Designing a nanobody against A-type ATP synthase subunit F

An arginine, flanked along its helix by glutamates, stands out on a mostly helical patch of archaeal A-type ATP synthase subunit F, the target of this nanobody. All structures and outcomes here are computed from models of the interface, not measured.

Target sequence: MELAVIGKSEFVTGFRLAGISKVYETPDIPATESAVRSVLEDKSVGILVMHNDDIGNLPEVLRKNLNESVQPTVVALGGSGSGSTSLREKIKQAVGVDLWK

Starting nanobody: EVKLVESGGGLVQPGGSLRLSCAASGFTFSISHMGWYRQTPGKQRDLVADILSSGRTLYGDSVKGRFTISRDNTKNTVYLQMNSLKPEDTAVYYCAADVITYVPVKYWGQGTQVTVSS

Residues are numbered sequentially along each chain, not by an antibody scheme. Each step mutates the baseline, the best nanobody so far, and is compared with it.

What does Ser53→Glu do in CDR2, the second binding loop? The mutation is predicted to be harmful and is dropped. Neither the starting design nor this variant can be placed reliably on the target, so no contacts explain the difference.

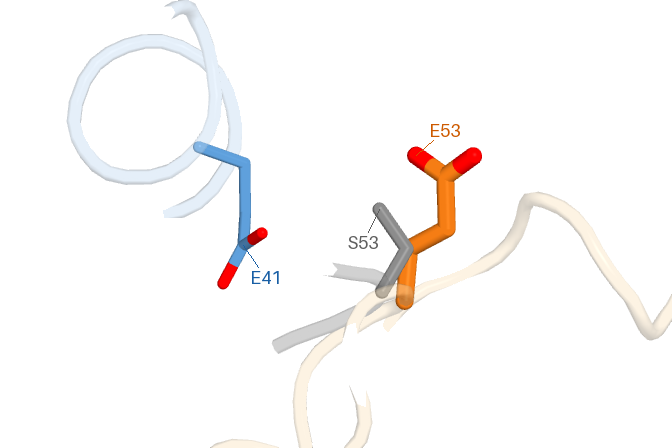
Ser53→Glu is shown with target Glu41, the old side chain in gray, the new in orange and the target in blue. These views use one predicted model apiece and draw its polar contacts as dashes; only those that persist from model to model count as bonds in the text.

How does His33→Gly fare in CDR1? It is expected to hurt, and the baseline stays. Glycine removes the side chain altogether, but with the nanobody's placement still uncertain, the cause is unclear.

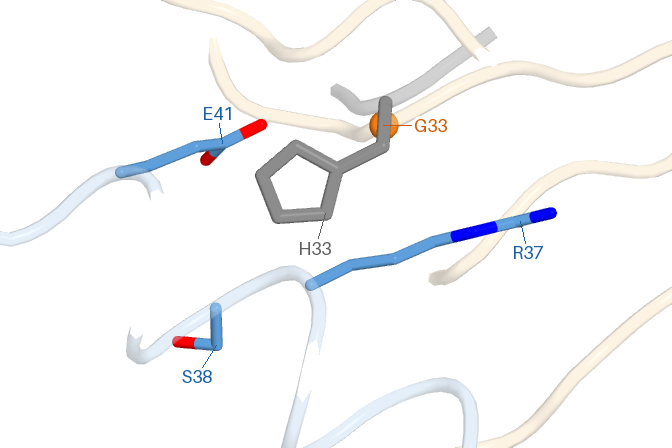
His33→Gly is shown with target Arg37, Ser38 and Glu41.

What about His33→Phe? Predicted affinity is higher, and Phe33 joins the baseline. The nanobody now takes a well-defined position, with the new ring against target Arg37, Ser38 and Glu41. A nonpolar ring probably suits the carbon-rich stems of the arginine and glutamate better than the smaller, polar histidine does, while glycine offers them nothing.

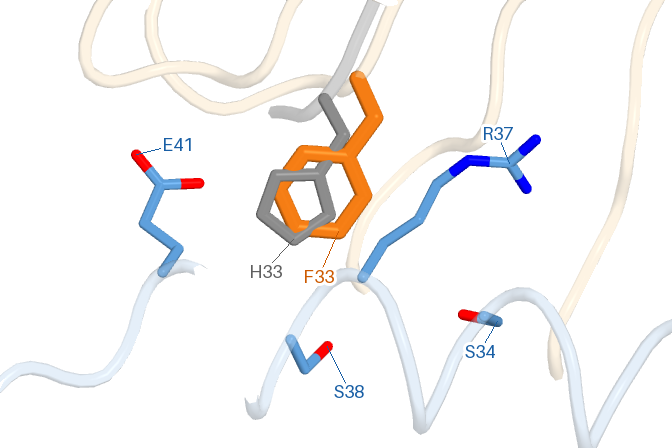
His33→Phe appears with target Ser34, Arg37, Ser38 and Glu41.

What follows from Ser54→Lys in CDR2? This design is expected to be a much stronger binder and becomes the baseline. Serine hydrogen-bonds to target Glu41 through both backbone and side chain. Lysine keeps the backbone bond and lies against the glutamate. Its positive charge may complement that acid, although no salt bridge appears.

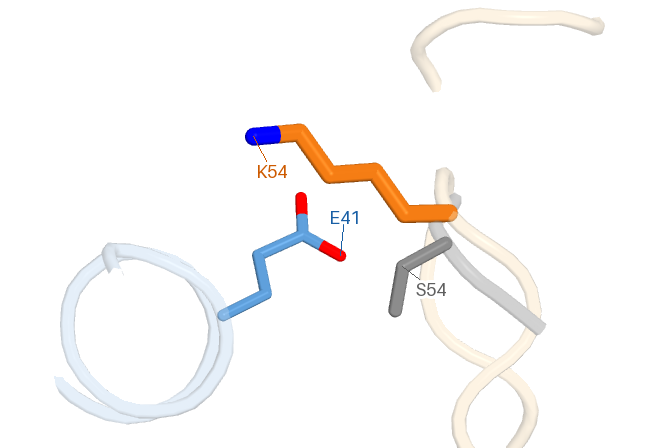
Ser54→Lys is drawn with target Glu41.

What happens when Ser53→Pro and Tyr59→Arg enter CDR2 together? Predicted affinity is far lower, and neither is kept. In the baseline, Ser53 hydrogen-bonds to target Glu41 through backbone and side chain, while Tyr59 only grazes target Val61. The variant has no reliable placement. Proline lacks both the backbone NH and the hydroxyl, a plausible cause, but the arginine may contribute too.

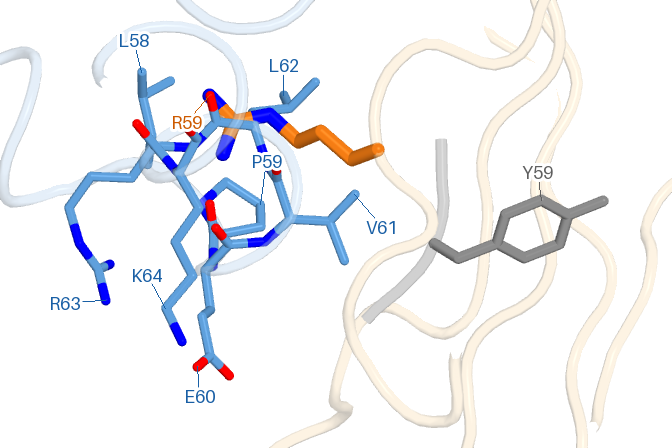
Tyr59→Arg is overlaid on the baseline pose, with target residues including Pro59, Val61 and Lys64.

How do Asp98→Leu and Ile100→Val fare in CDR3? The pair is predicted to be helpful, and both carry forward. Asp98 touches and hydrogen-bonds to target Ser34 and forms a salt bridge with Arg37. Leucine instead rests against target Glu33, Ser34 and Arg37. Val100 just brushes target Ser34, whereas Ile100 makes no lasting contact. Nonpolar packing may outweigh the lost polar bonds, which compete with water, but neither mutation can be credited alone.

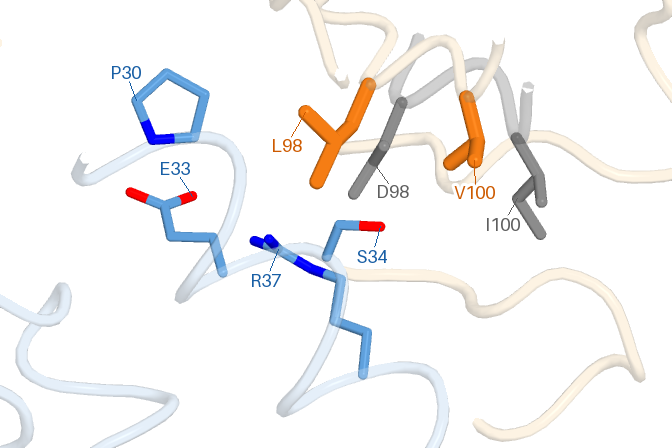
Asp98→Leu and Ile100→Val appear with target Pro30, Glu33, Ser34 and Arg37.

What does Arg56→Tyr do in CDR2? It is expected to hurt greatly, so arginine stays. Arg56 lies against target Leu40 and hydrogen-bonds to that residue's backbone and to target Asn65. With tyrosine, the binding position becomes uncertain. A rigid ring probably cannot reproduce the bonds of a long, flexible side chain tipped with donors.

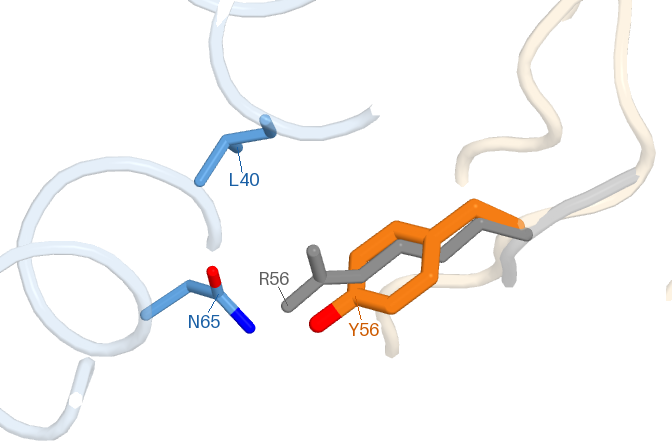
Arg56→Tyr is overlaid on the baseline pose, with target Leu40 and Asn65.

What if Arg56→Ile comes with Pro104→Val in CDR3? The result is expected to be a much weaker binder and is set aside. Isoleucine cannot make arginine's side-chain hydrogen bonds, and valine replaces a ring that sits against target Ala31 and Ser34 and may stiffen the loop. No dependable complex emerges, and either mutation could be responsible.

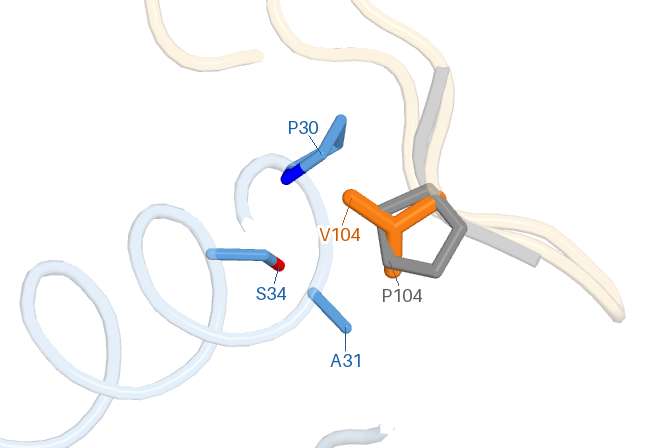
Pro104→Val is superimposed on the baseline pose, with target Pro30, Ala31 and Ser34.

And Arg56→Asn alone? Predicted affinity is much lower, leaving the baseline unchanged. Asparagine can donate hydrogen bonds, yet the nanobody loses its defined position. It is probably too short to span target Leu40 and Asn65. Together, the replacements suggest that this position needs reach and flexibility as well as donors.

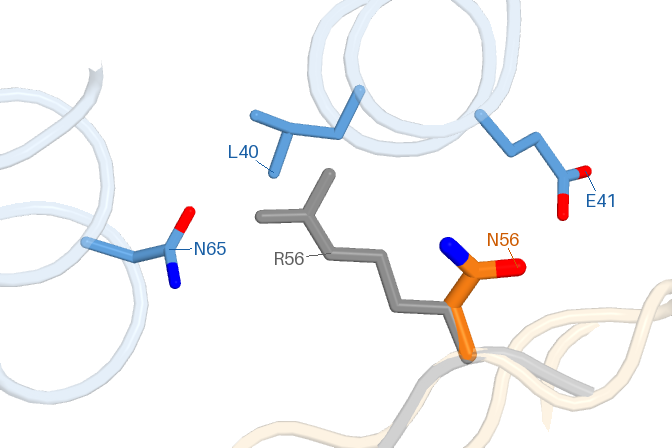
Arg56→Asn is overlaid on the baseline pose, with target Leu40, Glu41 and Asn65.

What is the effect of Asp50→Pro in CDR2? This step is predicted to be very harmful and is discarded. Asp50 presses against target Arg37 and forms a salt bridge with it, while the variant cannot be placed reliably. Proline removes the negative charge and may also distort the strand leading into the loop.

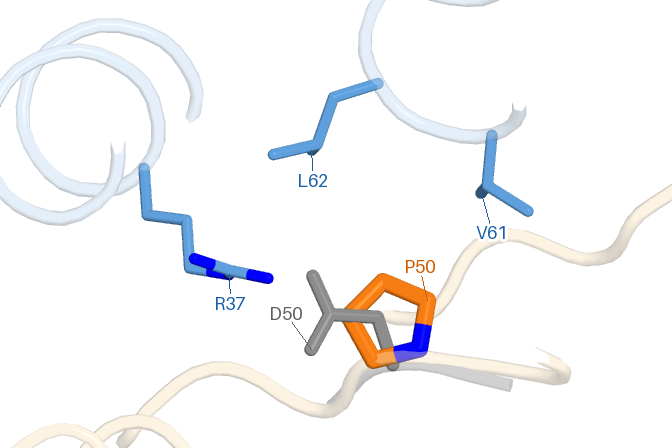
Asp50→Pro is superimposed on the baseline pose, with target Arg37, Val61 and Leu62.

How does Lys54→His compare? It is expected to make a far weaker binder, so lysine remains. Lys54 lies along target Glu41 and bonds to it through the backbone, but histidine leaves the complex ill-defined. Like serine, histidine is shorter and largely uncharged, which may make it a poorer neighbor for the glutamate.

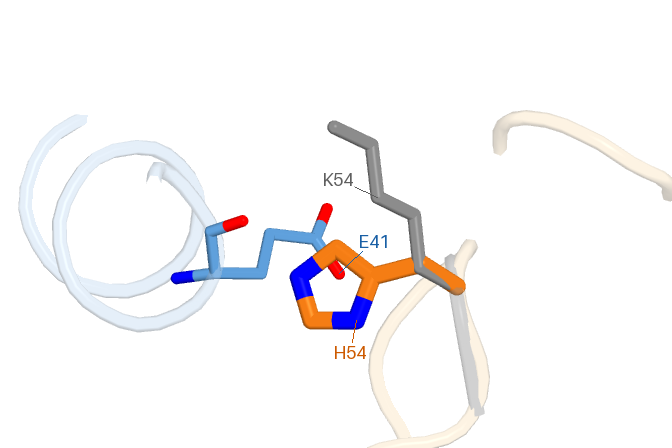
Lys54→His is overlaid on the baseline pose, with target Glu41.

What happens when Phe33→His and Lys54→Ser restore the starting residues? Predicted affinity is much lower, and the baseline holds. Phe33 by now covers target Ser34, Arg37 and Ser38, whereas histidine meets only Arg37. Ser54 keeps the packing and backbone bond with target Glu41 and regains a side-chain hydrogen bond, apparently without compensating. The result agrees with the earlier single mutations, though it does not show how the loss is shared.

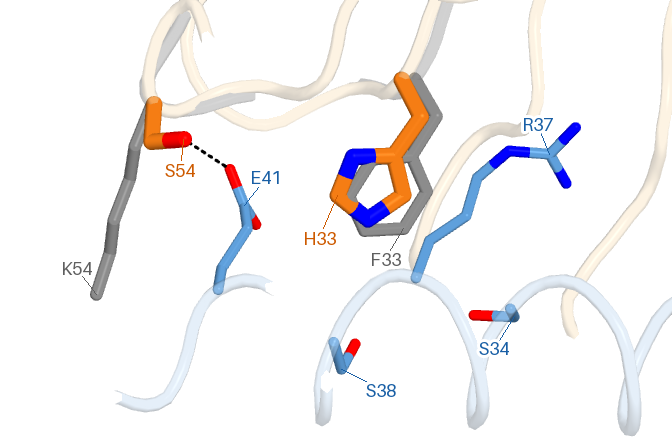
Phe33→His and Lys54→Ser appear with target Ser34, Arg37, Ser38 and Glu41.

What comes of Leu58→Gln in CDR2 with Lys106→Leu in CDR3? Together they are expected to hurt severely, and both are dropped. The nanobody's Leu58 rests against target Asn65. Lys106 forms a salt bridge with target Glu33, though it also lies near the positive Arg37. The variant has no clear placement. Lost packing or the lost salt bridge may outweigh any relief from repulsion, but this step cannot separate them.

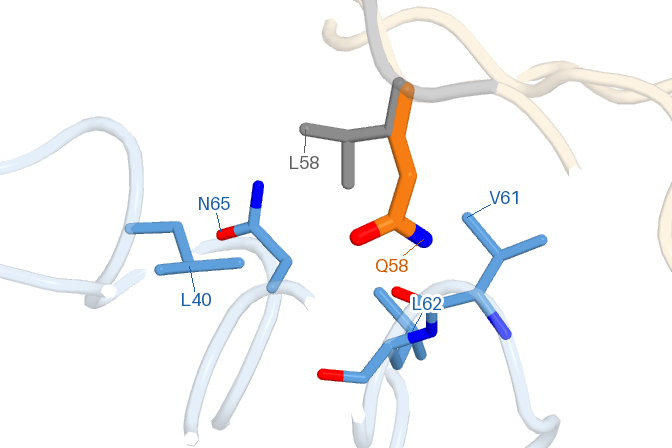
Leu58→Gln is superimposed on the baseline pose, with target Leu40, Val61, Leu62 and Asn65.

What does the larger ring of Phe33→Trp do? It is predicted to be very harmful, and phenylalanine stays. Tryptophan touches the same target residues, Ser34, Arg37 and Ser38, and adds a hydrogen bond to Glu41, so the contacts do not explain the loss. Its bulk may strain the surrounding fit.

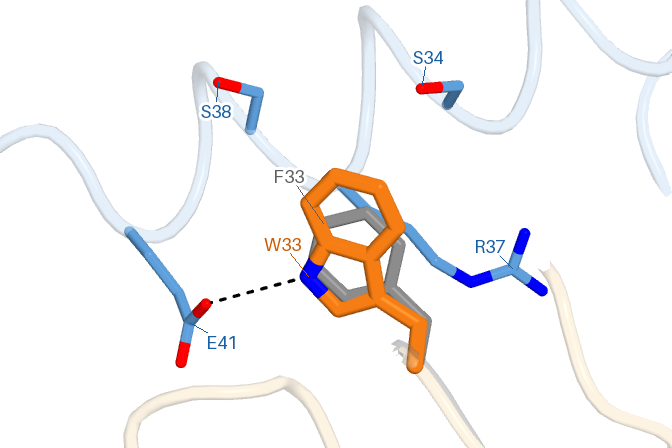
Phe33→Trp is drawn with target Ser34, Arg37, Ser38 and Glu41.

How does Leu52→Asp fare in CDR2? Predicted affinity is far lower, so leucine is retained. Leu52 nestles against target Arg37 and Glu41, and with aspartate the nanobody has no settled position. Although an acid might attract the arginine, it gives up nonpolar surface and probably repels the glutamate.

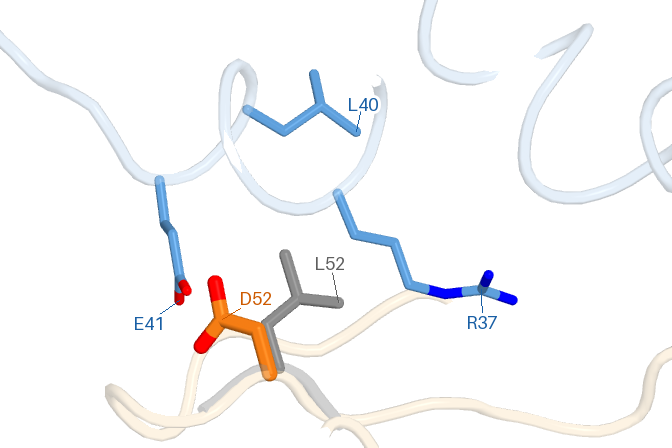
Leu52→Asp is overlaid on the baseline pose, with target Arg37, Leu40 and Glu41.

What if Leu52→Asp is paired with Ser53→Arg? This variant is expected to be a much weaker binder and is not kept. It gives up both the leucine's packing and the serine hydroxyl that bonds to target Glu41, and its placement is uncertain. The added positive charge does not rescue the aspartate, which is already predicted to be harmful alone, so arginine's own effect remains unknown.

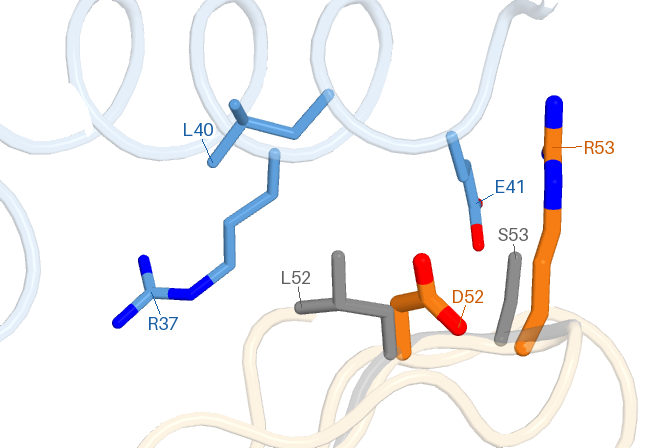
Leu52→Asp and Ser53→Arg are overlaid on the baseline pose, with target Arg37, Leu40 and Glu41.

The best design carries His33→Phe, Ser54→Lys, Asp98→Leu and Ile100→Val. Its interface is modelled with confidence, and its predicted affinity is far higher than that of the starting nanobody.

Final nanobody: EVKLVESGGGLVQPGGSLRLSCAASGFTFSISFMGWYRQTPGKQRDLVADILSKGRTLYGDSVKGRFTISRDNTKNTVYLQMNSLKPEDTAVYYCAALVVTYVPVKYWGQGTQVTVSS

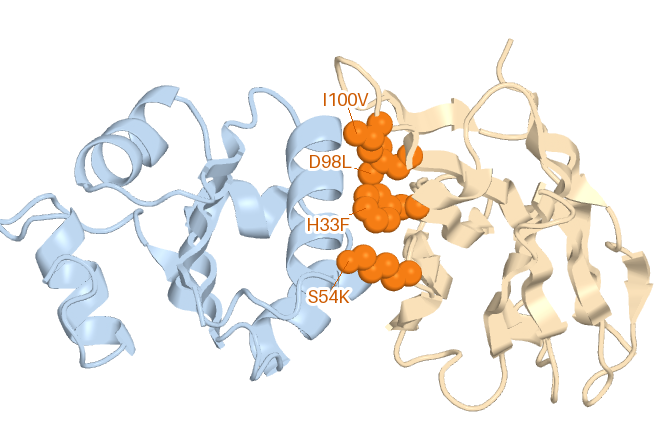
The final complex shows the target in pale blue and the nanobody in pale orange, with mutated side chains as orange spheres.

The predictions favor a binder that surrounds target Arg37 and Glu41. Around the arginine, they favor an acid at nanobody position 50, phenylalanine at 33 and leucine at 52, with Leu98 supported only in combination with Val100. At the glutamate, they favor backbone hydrogen bonds from positions 53 and 54, with serine's hydroxyl at 53 and a long, positive lysine at 54. Arginine at 56 extends the interface to target Leu40 and Asn65.

Nanobody Leu58 and Pro104 add packing and Lys106 a salt bridge, though none is tested alone. In the framework, Leu47 meets target Pro59 and Val61 and Asp61 pairs with target Lys64, both untested.

The predictions disfavor proline at 50, an acid at 52 or 53, serine or histidine at 54, and tyrosine or asparagine at 56. At 33, they disfavor glycine, histidine and tryptophan, suggesting that a nonpolar ring of suitable size matters more there than an extra hydrogen bond.